Biochemist: A glutamate lies beside a hydrophobic patch near the C-terminus of our target, an ORF6C domain-containing protein from Paenibacillaceae.

The target sequence is MKDSNVIEFAQKTIQNSEDTLAAMKAMLEQVVAVSNETKEVREEIVFLAKDVHDTRNEISQFEKEFRDTNRLLPSEVDDVYKAVVDRSIEIAKFRHKEDDEKFKIAVGKYRRMIWSKLKKRFGTSKYIHIKRMDYVAALMFIETFDPEDYI

The starting minibinder, of 74 residues, is SEEERKARIEAFLTSPHSNVLKIVLRAAANASDSKERQSNLKSAAKLVQVYAKRYGFSADDALEMLEKVIKEIQ

A model of the two together, with the target as the first chain:
């Protein structure tokens, strides 16, 4: 019901690219609002156990700081690796769809190019040294990568 | 055609690239402060624009795609 009303509002205001962007932003903000409400309720329930809450909060804050300042978790490394592979295949398919030999060579070329630029962008010699705070930014860089920007 | 439209949306939804959009949306939903949340929402909007260009989505197609991605997160 609420999601239906937001969608209808977004569709009614679409007049140009700016109206479309506003509709997408409104939709995304609704997702965030629902998720934050659930998060707050869970934290409130946990907070009822005073001594446990104090200890949990200290551990949670330490874990957050550790994650934000330390290297990617193993699953995040896998996500970045997979994103590079998938993006390089997508670029290669777009540019070399008819020739299997050129396609295989192109995938390797774009993969190496993405890795090189990713490491330069985040100031590291190895992609596994990317910080957790840069996880989303790394995925954004890979997914928006355009080889035409470097030719 | 309507069949080509639905096929393009399905092609994106079954692609591994839809997972990147989900990750960014989850990061926005789980953000600890307003600044981080707004940054991740801006990233999600940028991804939607990029995918609309690559998959040939109209504004309505992009919104339909986004609805389906959001349902999969919930």
């Amino acid at each position: 019901m609420k999601d239906s009303n937001v969608i209808e509002f977004a569709q009614k205001t679409i007049q140009n690219s700016e109206d479309t962007l506003a509709a997408m932003k409104a939709m995304l903000e609704q997702v965030v609002a629902v998720s934050n409400e659930t998060k707050e309720v869970r934290e409130e329930i946990v907070f009822l156990a005073k001594d446990v809450h104090d200890t949990r909060n200290e551990i949670s804050q330490f874990e957050k700081e550790f994650r934000d300042t330390n290297r990617l978790l193993p699953s995040e490394v896998d996500d970045v690796y997979k994103a590079v592979v998938d993006r390089s295949i997508e670029i290669a398919k777009f540019r070399h769809k008819e020739d299997d030999e050129k396609f295989k060579i192109a995938v390797g070329k774009y993969r190496r190019m993405i890795w090189s630029k990713l490491k330069k962008r985040f100031g590291t010699s190895k992609y596994i040294h990317i910080k957790r705070m840069d996880y989303v930014a790394a995925l954004m860089f890979i997914e928006t990568f355009d080889p035409e920007d470097y030719i | 055609s309507e069949e080509e439209r639905k096929a393009r949306i399905e092609a994106f939804l079954t692609s591994p690239h839809s997972n990147v959009l989900k990750i960014v949306l989850r990061a926005a939903a789980n953000a600890s402060d307003s600044k981080e949340r707004q940054s991740n929402l801006k990233s999600a909007a940028k991804l939607v624009q990029v995918y609309a260009k690559r998959y040939g989505f109209s504004a309505d197609d992009a919104l339909e795609m986004l609805e389906k991605v959001i349902k999969e997160i919930q």

How do they meet?

Structural biologist: That glutamate, Glu143, hydrogen-bonds with binder His17, Tyr51 and Arg54, while the binder's second and third helices cover target Leu139 and Met140. All structures and binding changes here are computed, with no measurement to confirm them.

Biochemist: What do the substitutions Arg54→Phe and Glu67→Lys do to the binder?

Structural biologist: Arg54 sits near target Arg87, forms a salt bridge with Glu90 and hydrogen-bonds to the Glu143 backbone. Glu67, in helix 4, touches target Met27. The variant underperforms in silico, with no reliable pose. Phenylalanine cannot make arginine's polar bonds, which may contribute.

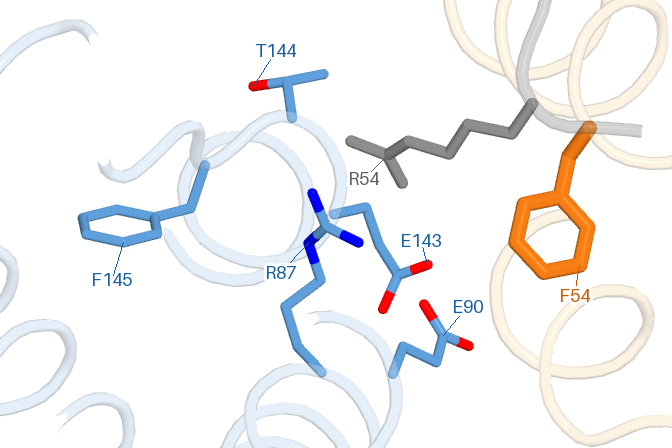
Arg54→Phe near target Arg87, Glu90 and Glu143, with the old side chain gray, the new one orange and target residues blue. Here and below, any dashes link polar atoms that lie close in one sampled model; only those that persist from model to model count as bonds in the text.

Biochemist: And Ala31→Val, Gln38→Arg and Leu47→Met?

Structural biologist: Only Leu47, in helix 3, has steady contacts, with target Met140 and Glu143. The trio is predicted to weaken binding sharply, leaving the pose uncertain. Flexible methionine might fill leucine's place less well.

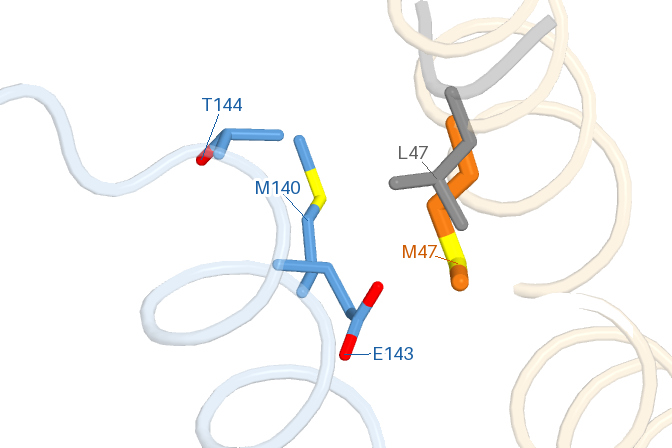
Leu47→Met with target Met140, Glu143 and Thr144.

Biochemist: What about Ile23→Lys with Ala29→Gly?

Structural biologist: In helix 2, Ile23 rests against target Asp79, Tyr135 and Leu139, and Ala29's backbone hydrogen-bonds to target Ser35. This underperforms in silico and yields no dependable pose. A charge may suit that largely nonpolar spot poorly, and glycine can loosen a helix.

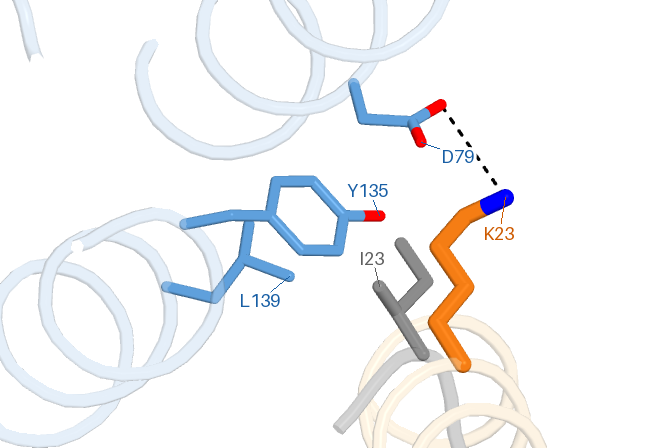
Ile23→Lys with target Asp79, Tyr135 and Leu139.

Biochemist: Ser43→Asp alone?

Structural biologist: Ser43, in helix 3, lies against target Met140. The substitution is predicted to weaken binding. With the pose unresolved, contacts offer no explanation.

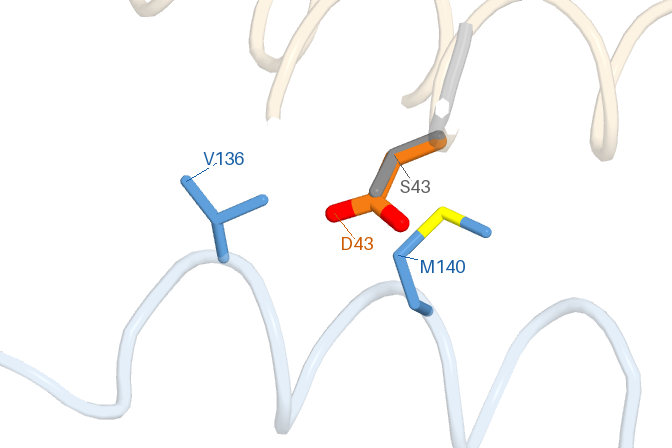
Ser43→Asp, overlaid on the parent's pose, with target Val136 and Met140.

Biochemist: Take Val24→Thr, Ala29→Met and Leu66→Phe.

Structural biologist: Val24 grazes target Val136 and Met140, Ala29 has its backbone bond to Ser35, and Leu66 touches target Met27. The variant underperforms badly in silico, without a trustworthy placement. Added polarity at 24 or bulk elsewhere could be responsible.

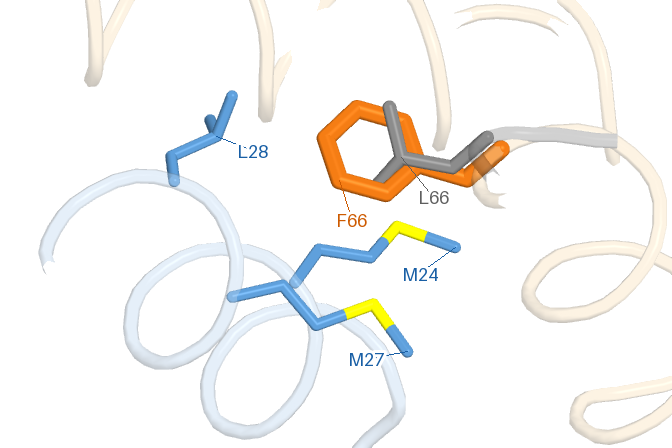
Leu66→Phe with target Met24, Met27 and Leu28.

Biochemist: How about Ser43→Ala, Leu47→Val and Tyr55→His?

Structural biologist: Ser43 and Leu47 share target Met140, Leu47 also meets Glu143, and Tyr55 has no steady partner. Predicted binding weakens greatly, and no clear pose emerges. Valine is shorter and less helix-friendly than leucine, though its effect is not isolated.

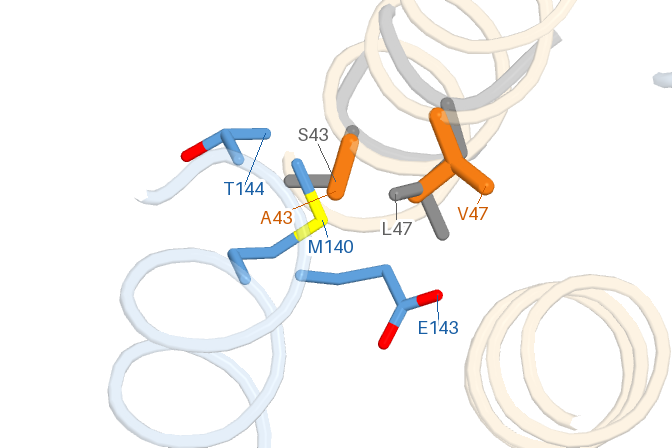
Leu47→Val and Ser43→Ala, overlaid on the parent's pose, with target Met140, Glu143 and Thr144.

Biochemist: Ala62→Val with Glu67→Tyr?

Structural biologist: Both sit in helix 4, where Ala62 has no lasting target contact and Glu67 meets Met27. The pair underperforms in silico. Its placement is too uncertain to suggest why.

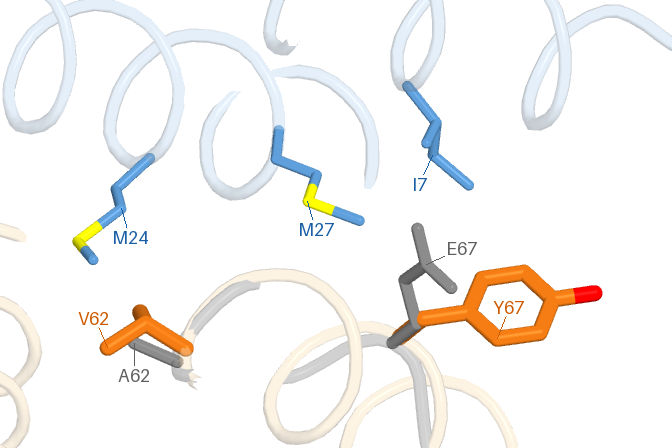
Glu67→Tyr and Ala62→Val, overlaid on the parent's pose, with target Ile7, Met24 and Met27.

Biochemist: What does Arg37→Trp do?

Structural biologist: Arg37, in helix 3, leans on target Val32. Tryptophan is predicted to weaken binding, with no settled pose. A rigid ring may fit less readily than a flexible, charged chain.

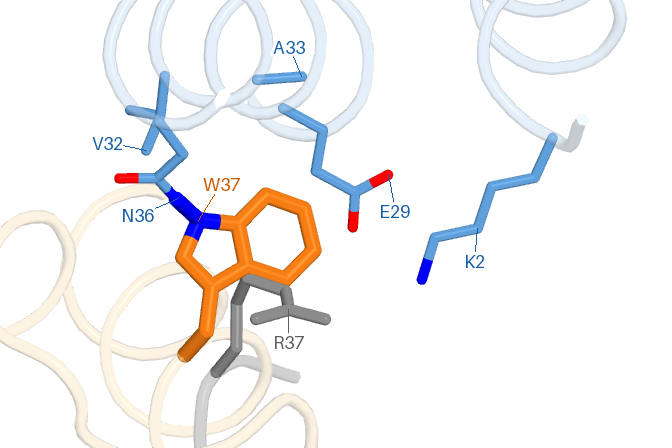
Arg37→Trp with target Glu29, Val32 and Asn36.

Biochemist: And Arg54→Glu, Glu67→Lys and Ile70→Thr?

Structural biologist: Arg54 bonds with target Glu90 and Glu143, Glu67 touches target Met27, and Ile70 brushes Met27 and Val31. This variant underperforms in silico and lacks a reliable pose. Glutamate at 54 would trade the salt bridge for likely repulsion.

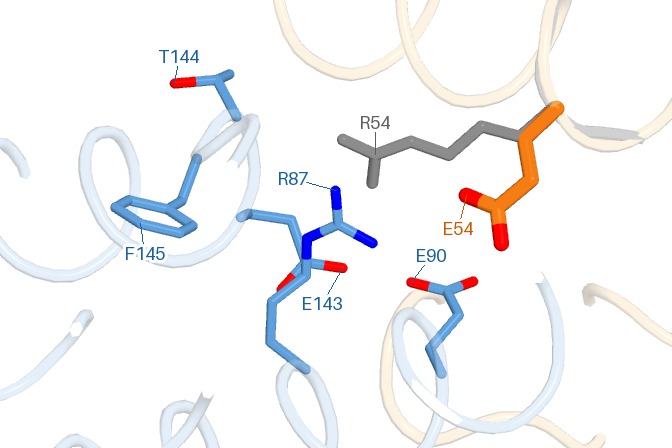
Arg54→Glu, overlaid on the parent's pose, with target Arg87, Glu90 and Glu143.

Biochemist: Suppose Arg54→Glu comes with Lys46→Ala and Tyr55→Val.

Structural biologist: Arg54 has those same bonds, Lys46 lies along target Met140, and Tyr55 has no steady contact. Binding is predicted to weaken substantially, with the pose undetermined. Stripping cover from Met140 may compound the charge reversal.

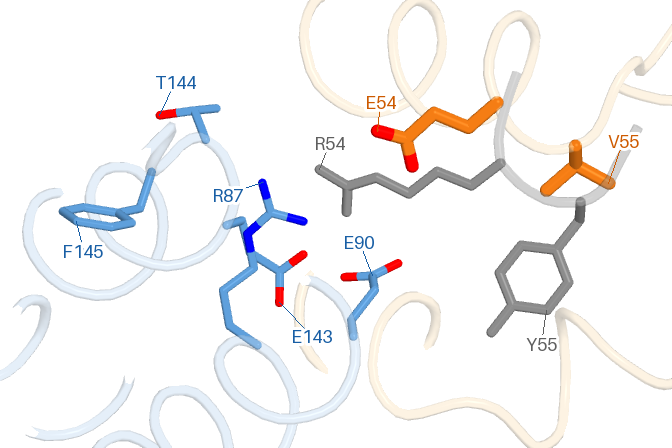
Arg54→Glu and Tyr55→Val with target Arg87, Glu90 and Glu143.

Biochemist: What of Val20→Ile, Ile23→Leu and Leu63→Phe?

Structural biologist: Val20, in helix 2, touches target Glu143. Ile23 meets Asp79, Tyr135 and Leu139, and Leu63 skims target Met24 and Met27. In silico, the set underperforms by a wide margin. All three stay hydrophobic, so shape may matter, but no credible pose points to a culprit.

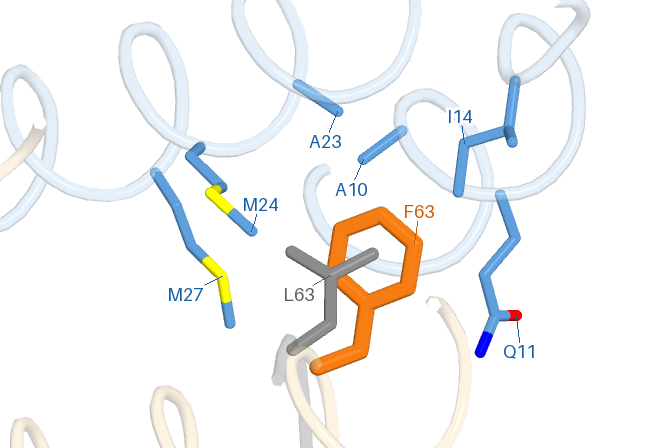
Leu63→Phe, overlaid on the parent's pose, with target Ile14, Met24 and Met27.

Biochemist: Tyr55→Trp by itself?

Structural biologist: Tyr55, in helix 3, holds no steady contact with the target. Tryptophan outperforms it in silico, so this variant becomes the parent. Trp55 just reaches target Glu90, the pose shifts, and binder Leu66 leaves target Met27. So light a touch hardly explains the gain, though the larger ring might help seat the helix.

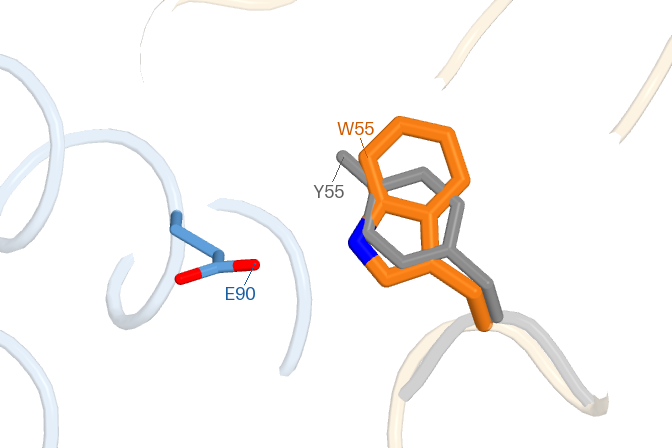
Tyr55→Trp with target Glu90, the old binder overlaid on the new pose.

Biochemist: On that parent, Ile23→Glu with Ala29→Gly?

Structural biologist: Ile23 now rests on target Tyr135 and Leu139, while Ala29 has no steady partner. The pair is predicted to weaken binding markedly, and no firm pose remains. Either charge may be unwelcome at 23, but both charged variants also carry Gly29.

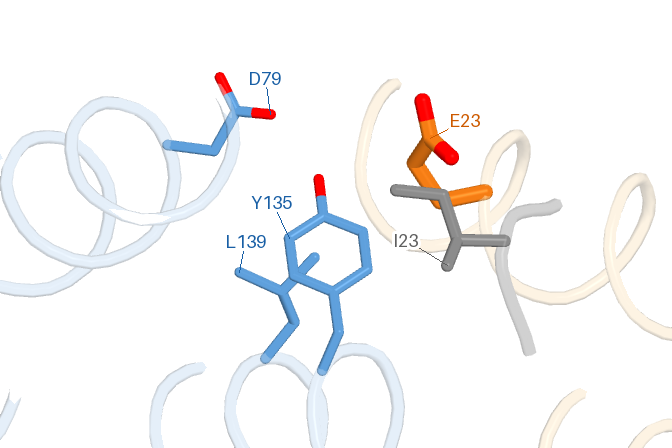
Ile23→Glu with target Asp79, Tyr135 and Leu139.

Biochemist: Val20→Leu, Ala59→Glu and Leu66→Glu?

Structural biologist: Val20 touches target Glu143, Ala59 has no regular contact, and Leu66 grazes target Leu28. The variant underperforms in silico. In a different pose, Leu20 reaches target Leu139, Met140 and Glu143, while neither new glutamate finds a partner. Replacing hydrophobic residues with charges may unsettle helix 4.

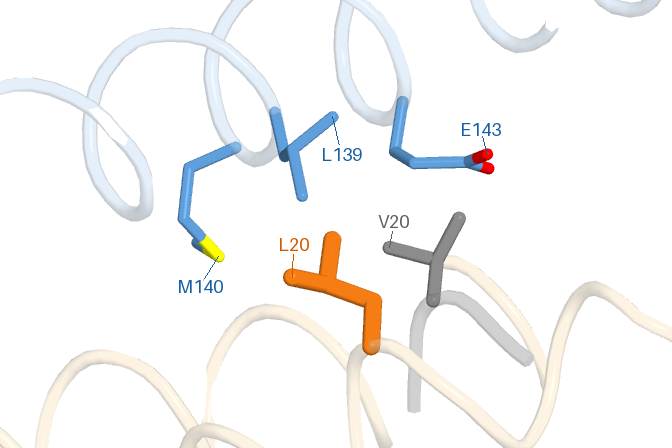
Val20→Leu with target Leu139, Met140 and Glu143.

Biochemist: And Ala59→Leu?

Structural biologist: Ala59, in helix 4, makes no lasting target contact. Predicted binding is essentially unchanged, so the parent stays. Leu59 meets target Ile14 and Thr20 in a different pose, but that packing apparently adds little.

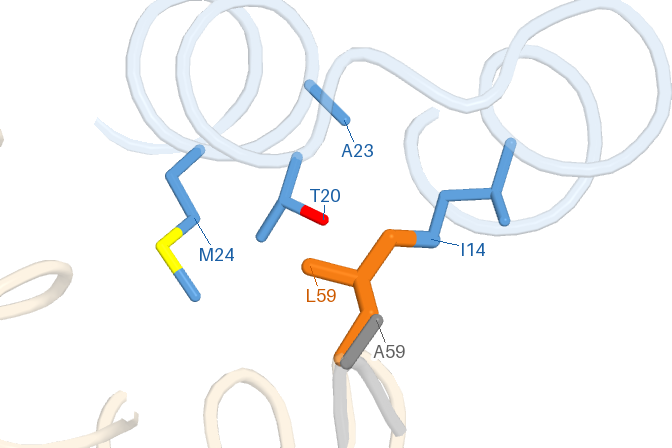
Ala59→Leu with target Ile14 and Thr20, the old binder overlaid on the new pose.

Biochemist: How do Ser43→Met and Glu67→His fare?

Structural biologist: Ser43 sits against target Met140, and Glu67 now brushes target Glu44. Together they are predicted to weaken binding. The pose shifts, Met43 covers target Val136 as well as Met140, and His67 has no steady partner. The wider contact leaves the loss unexplained.

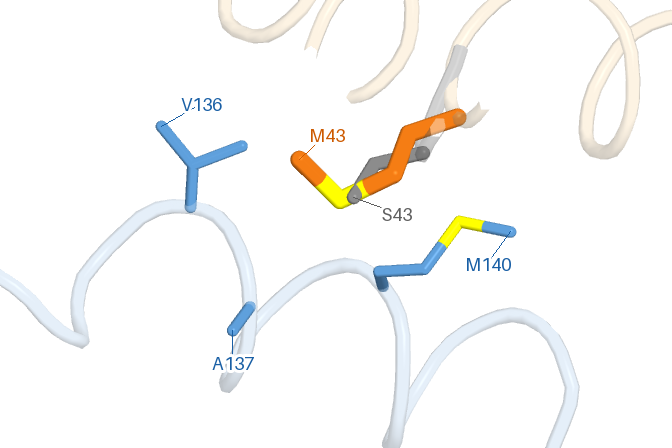
Ser43→Met with target Val136, Ala137 and Met140.

Biochemist: Leu41→Met, Gln49→Met and Ser58→His?

Structural biologist: Leu41, in helix 3, touches target Met24, and the others have no steady contacts. The variant roughly matches the parent in silico and is not kept. In a different pose, neither methionine holds a contact and His58 skims target Phe9, suggesting that Leu41's contact is dispensable.

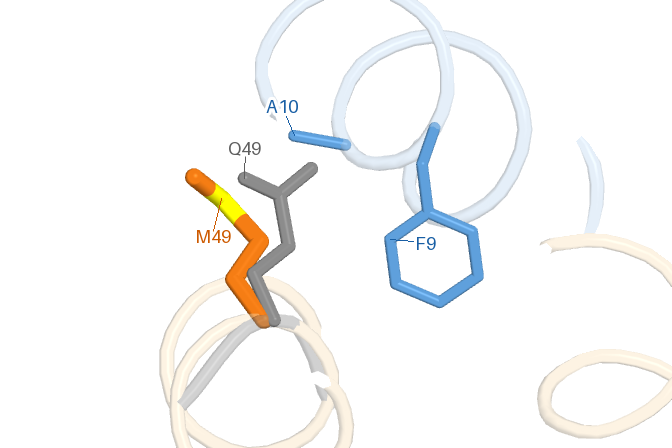
Gln49→Met with target Phe9 and Ala10, the old binder overlaid on the new pose.

Biochemist: What about Ser1→Gly with Val20→Ile?

Structural biologist: Ser1, at the binder's tip, has no target partner, and Val20 touches target Glu143. The pair outperforms in silico and becomes the parent. The pose differs, with Gly1 still free and Ile20 reaching Leu139 as well as Glu143. Extra hydrophobic packing plausibly helps, although Ile20 is not isolated, and both it and Leu20 appear in earlier losing combinations.

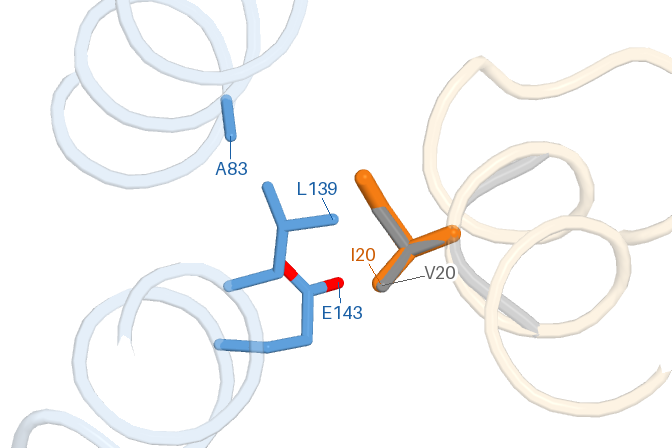
Val20→Ile with target Ala83, Leu139 and Glu143, the old binder overlaid on the new pose.

Biochemist: And Ala27→Val, Ser43→Asp and Ile70→Arg?

Structural biologist: Ala27, in helix 2, grazes target Val136, Ser43 lies on Met140, and Ile70 has no steady contact. The combination is predicted to strengthen binding and is carried forward. The pose shifts, and binder Val27 and Val24 both settle against Val136. Asp43 keeps the Met140 contact, and Arg70 has no partner. Better cover of Val136 is a plausible cause. Asp43 alone loses on the starting design, so it may be merely tolerated here.

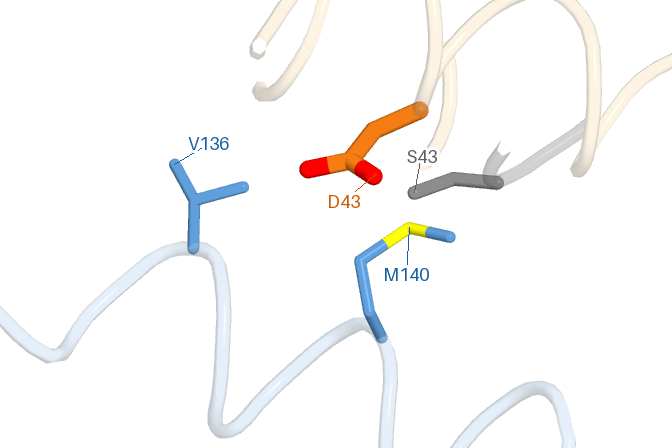
Ser43→Asp with target Val136 and Met140.

Biochemist: Which design comes out best overall?

Structural biologist: That last variant, carrying Ser1→Gly, Val20→Ile, Ala27→Val, Ser43→Asp, Tyr55→Trp and Ile70→Arg. It far outperforms the start in silico, with a confidently modelled interface.

Its sequence is GEEERKARIEAFLTSPHSNILKIVLRVAANASDSKERQSNLKDAAKLVQVYAKRWGFSADDALEMLEKVRKEIQ

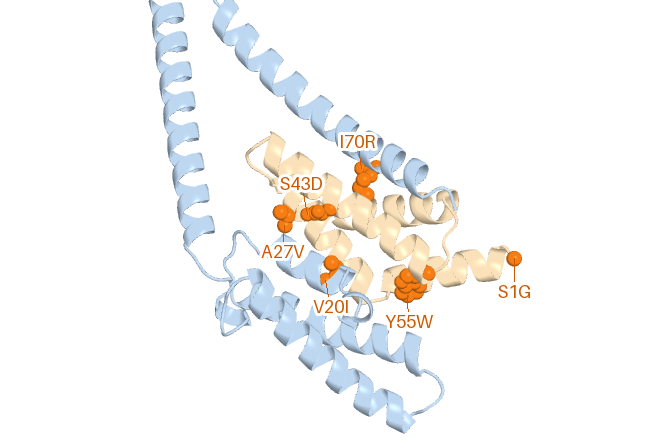
The final complex, with the target pale blue, the binder pale orange and side chains that differ from the start as orange spheres.

Biochemist: So what does this target want from a binder?

Structural biologist: The predictions favor a hydrophobic face with polar anchors. Branched nonpolar side chains at binder positions 20, 23, 24, 27 and 47 cover target Tyr135, Val136, Leu139 and Met140, with Asp43 and Lys46 also against Met140 and Pro16 against Asp86. Binder His17 and Tyr51 supply hydrogen bonds to target Glu143, and Arg54 bonds to its backbone while pairing with Glu90. Binder Glu36 forms a salt bridge with target Arg67. Tryptophan is favored over tyrosine at 55, the only gain traced to a single substitution.

The predictions discourage tryptophan at 37 and, with the caveat that these come from combined substitutions, charge at 23 or replacement of Leu47 or Arg54. Extra packing against the target's N-terminal region brings no evident predicted benefit.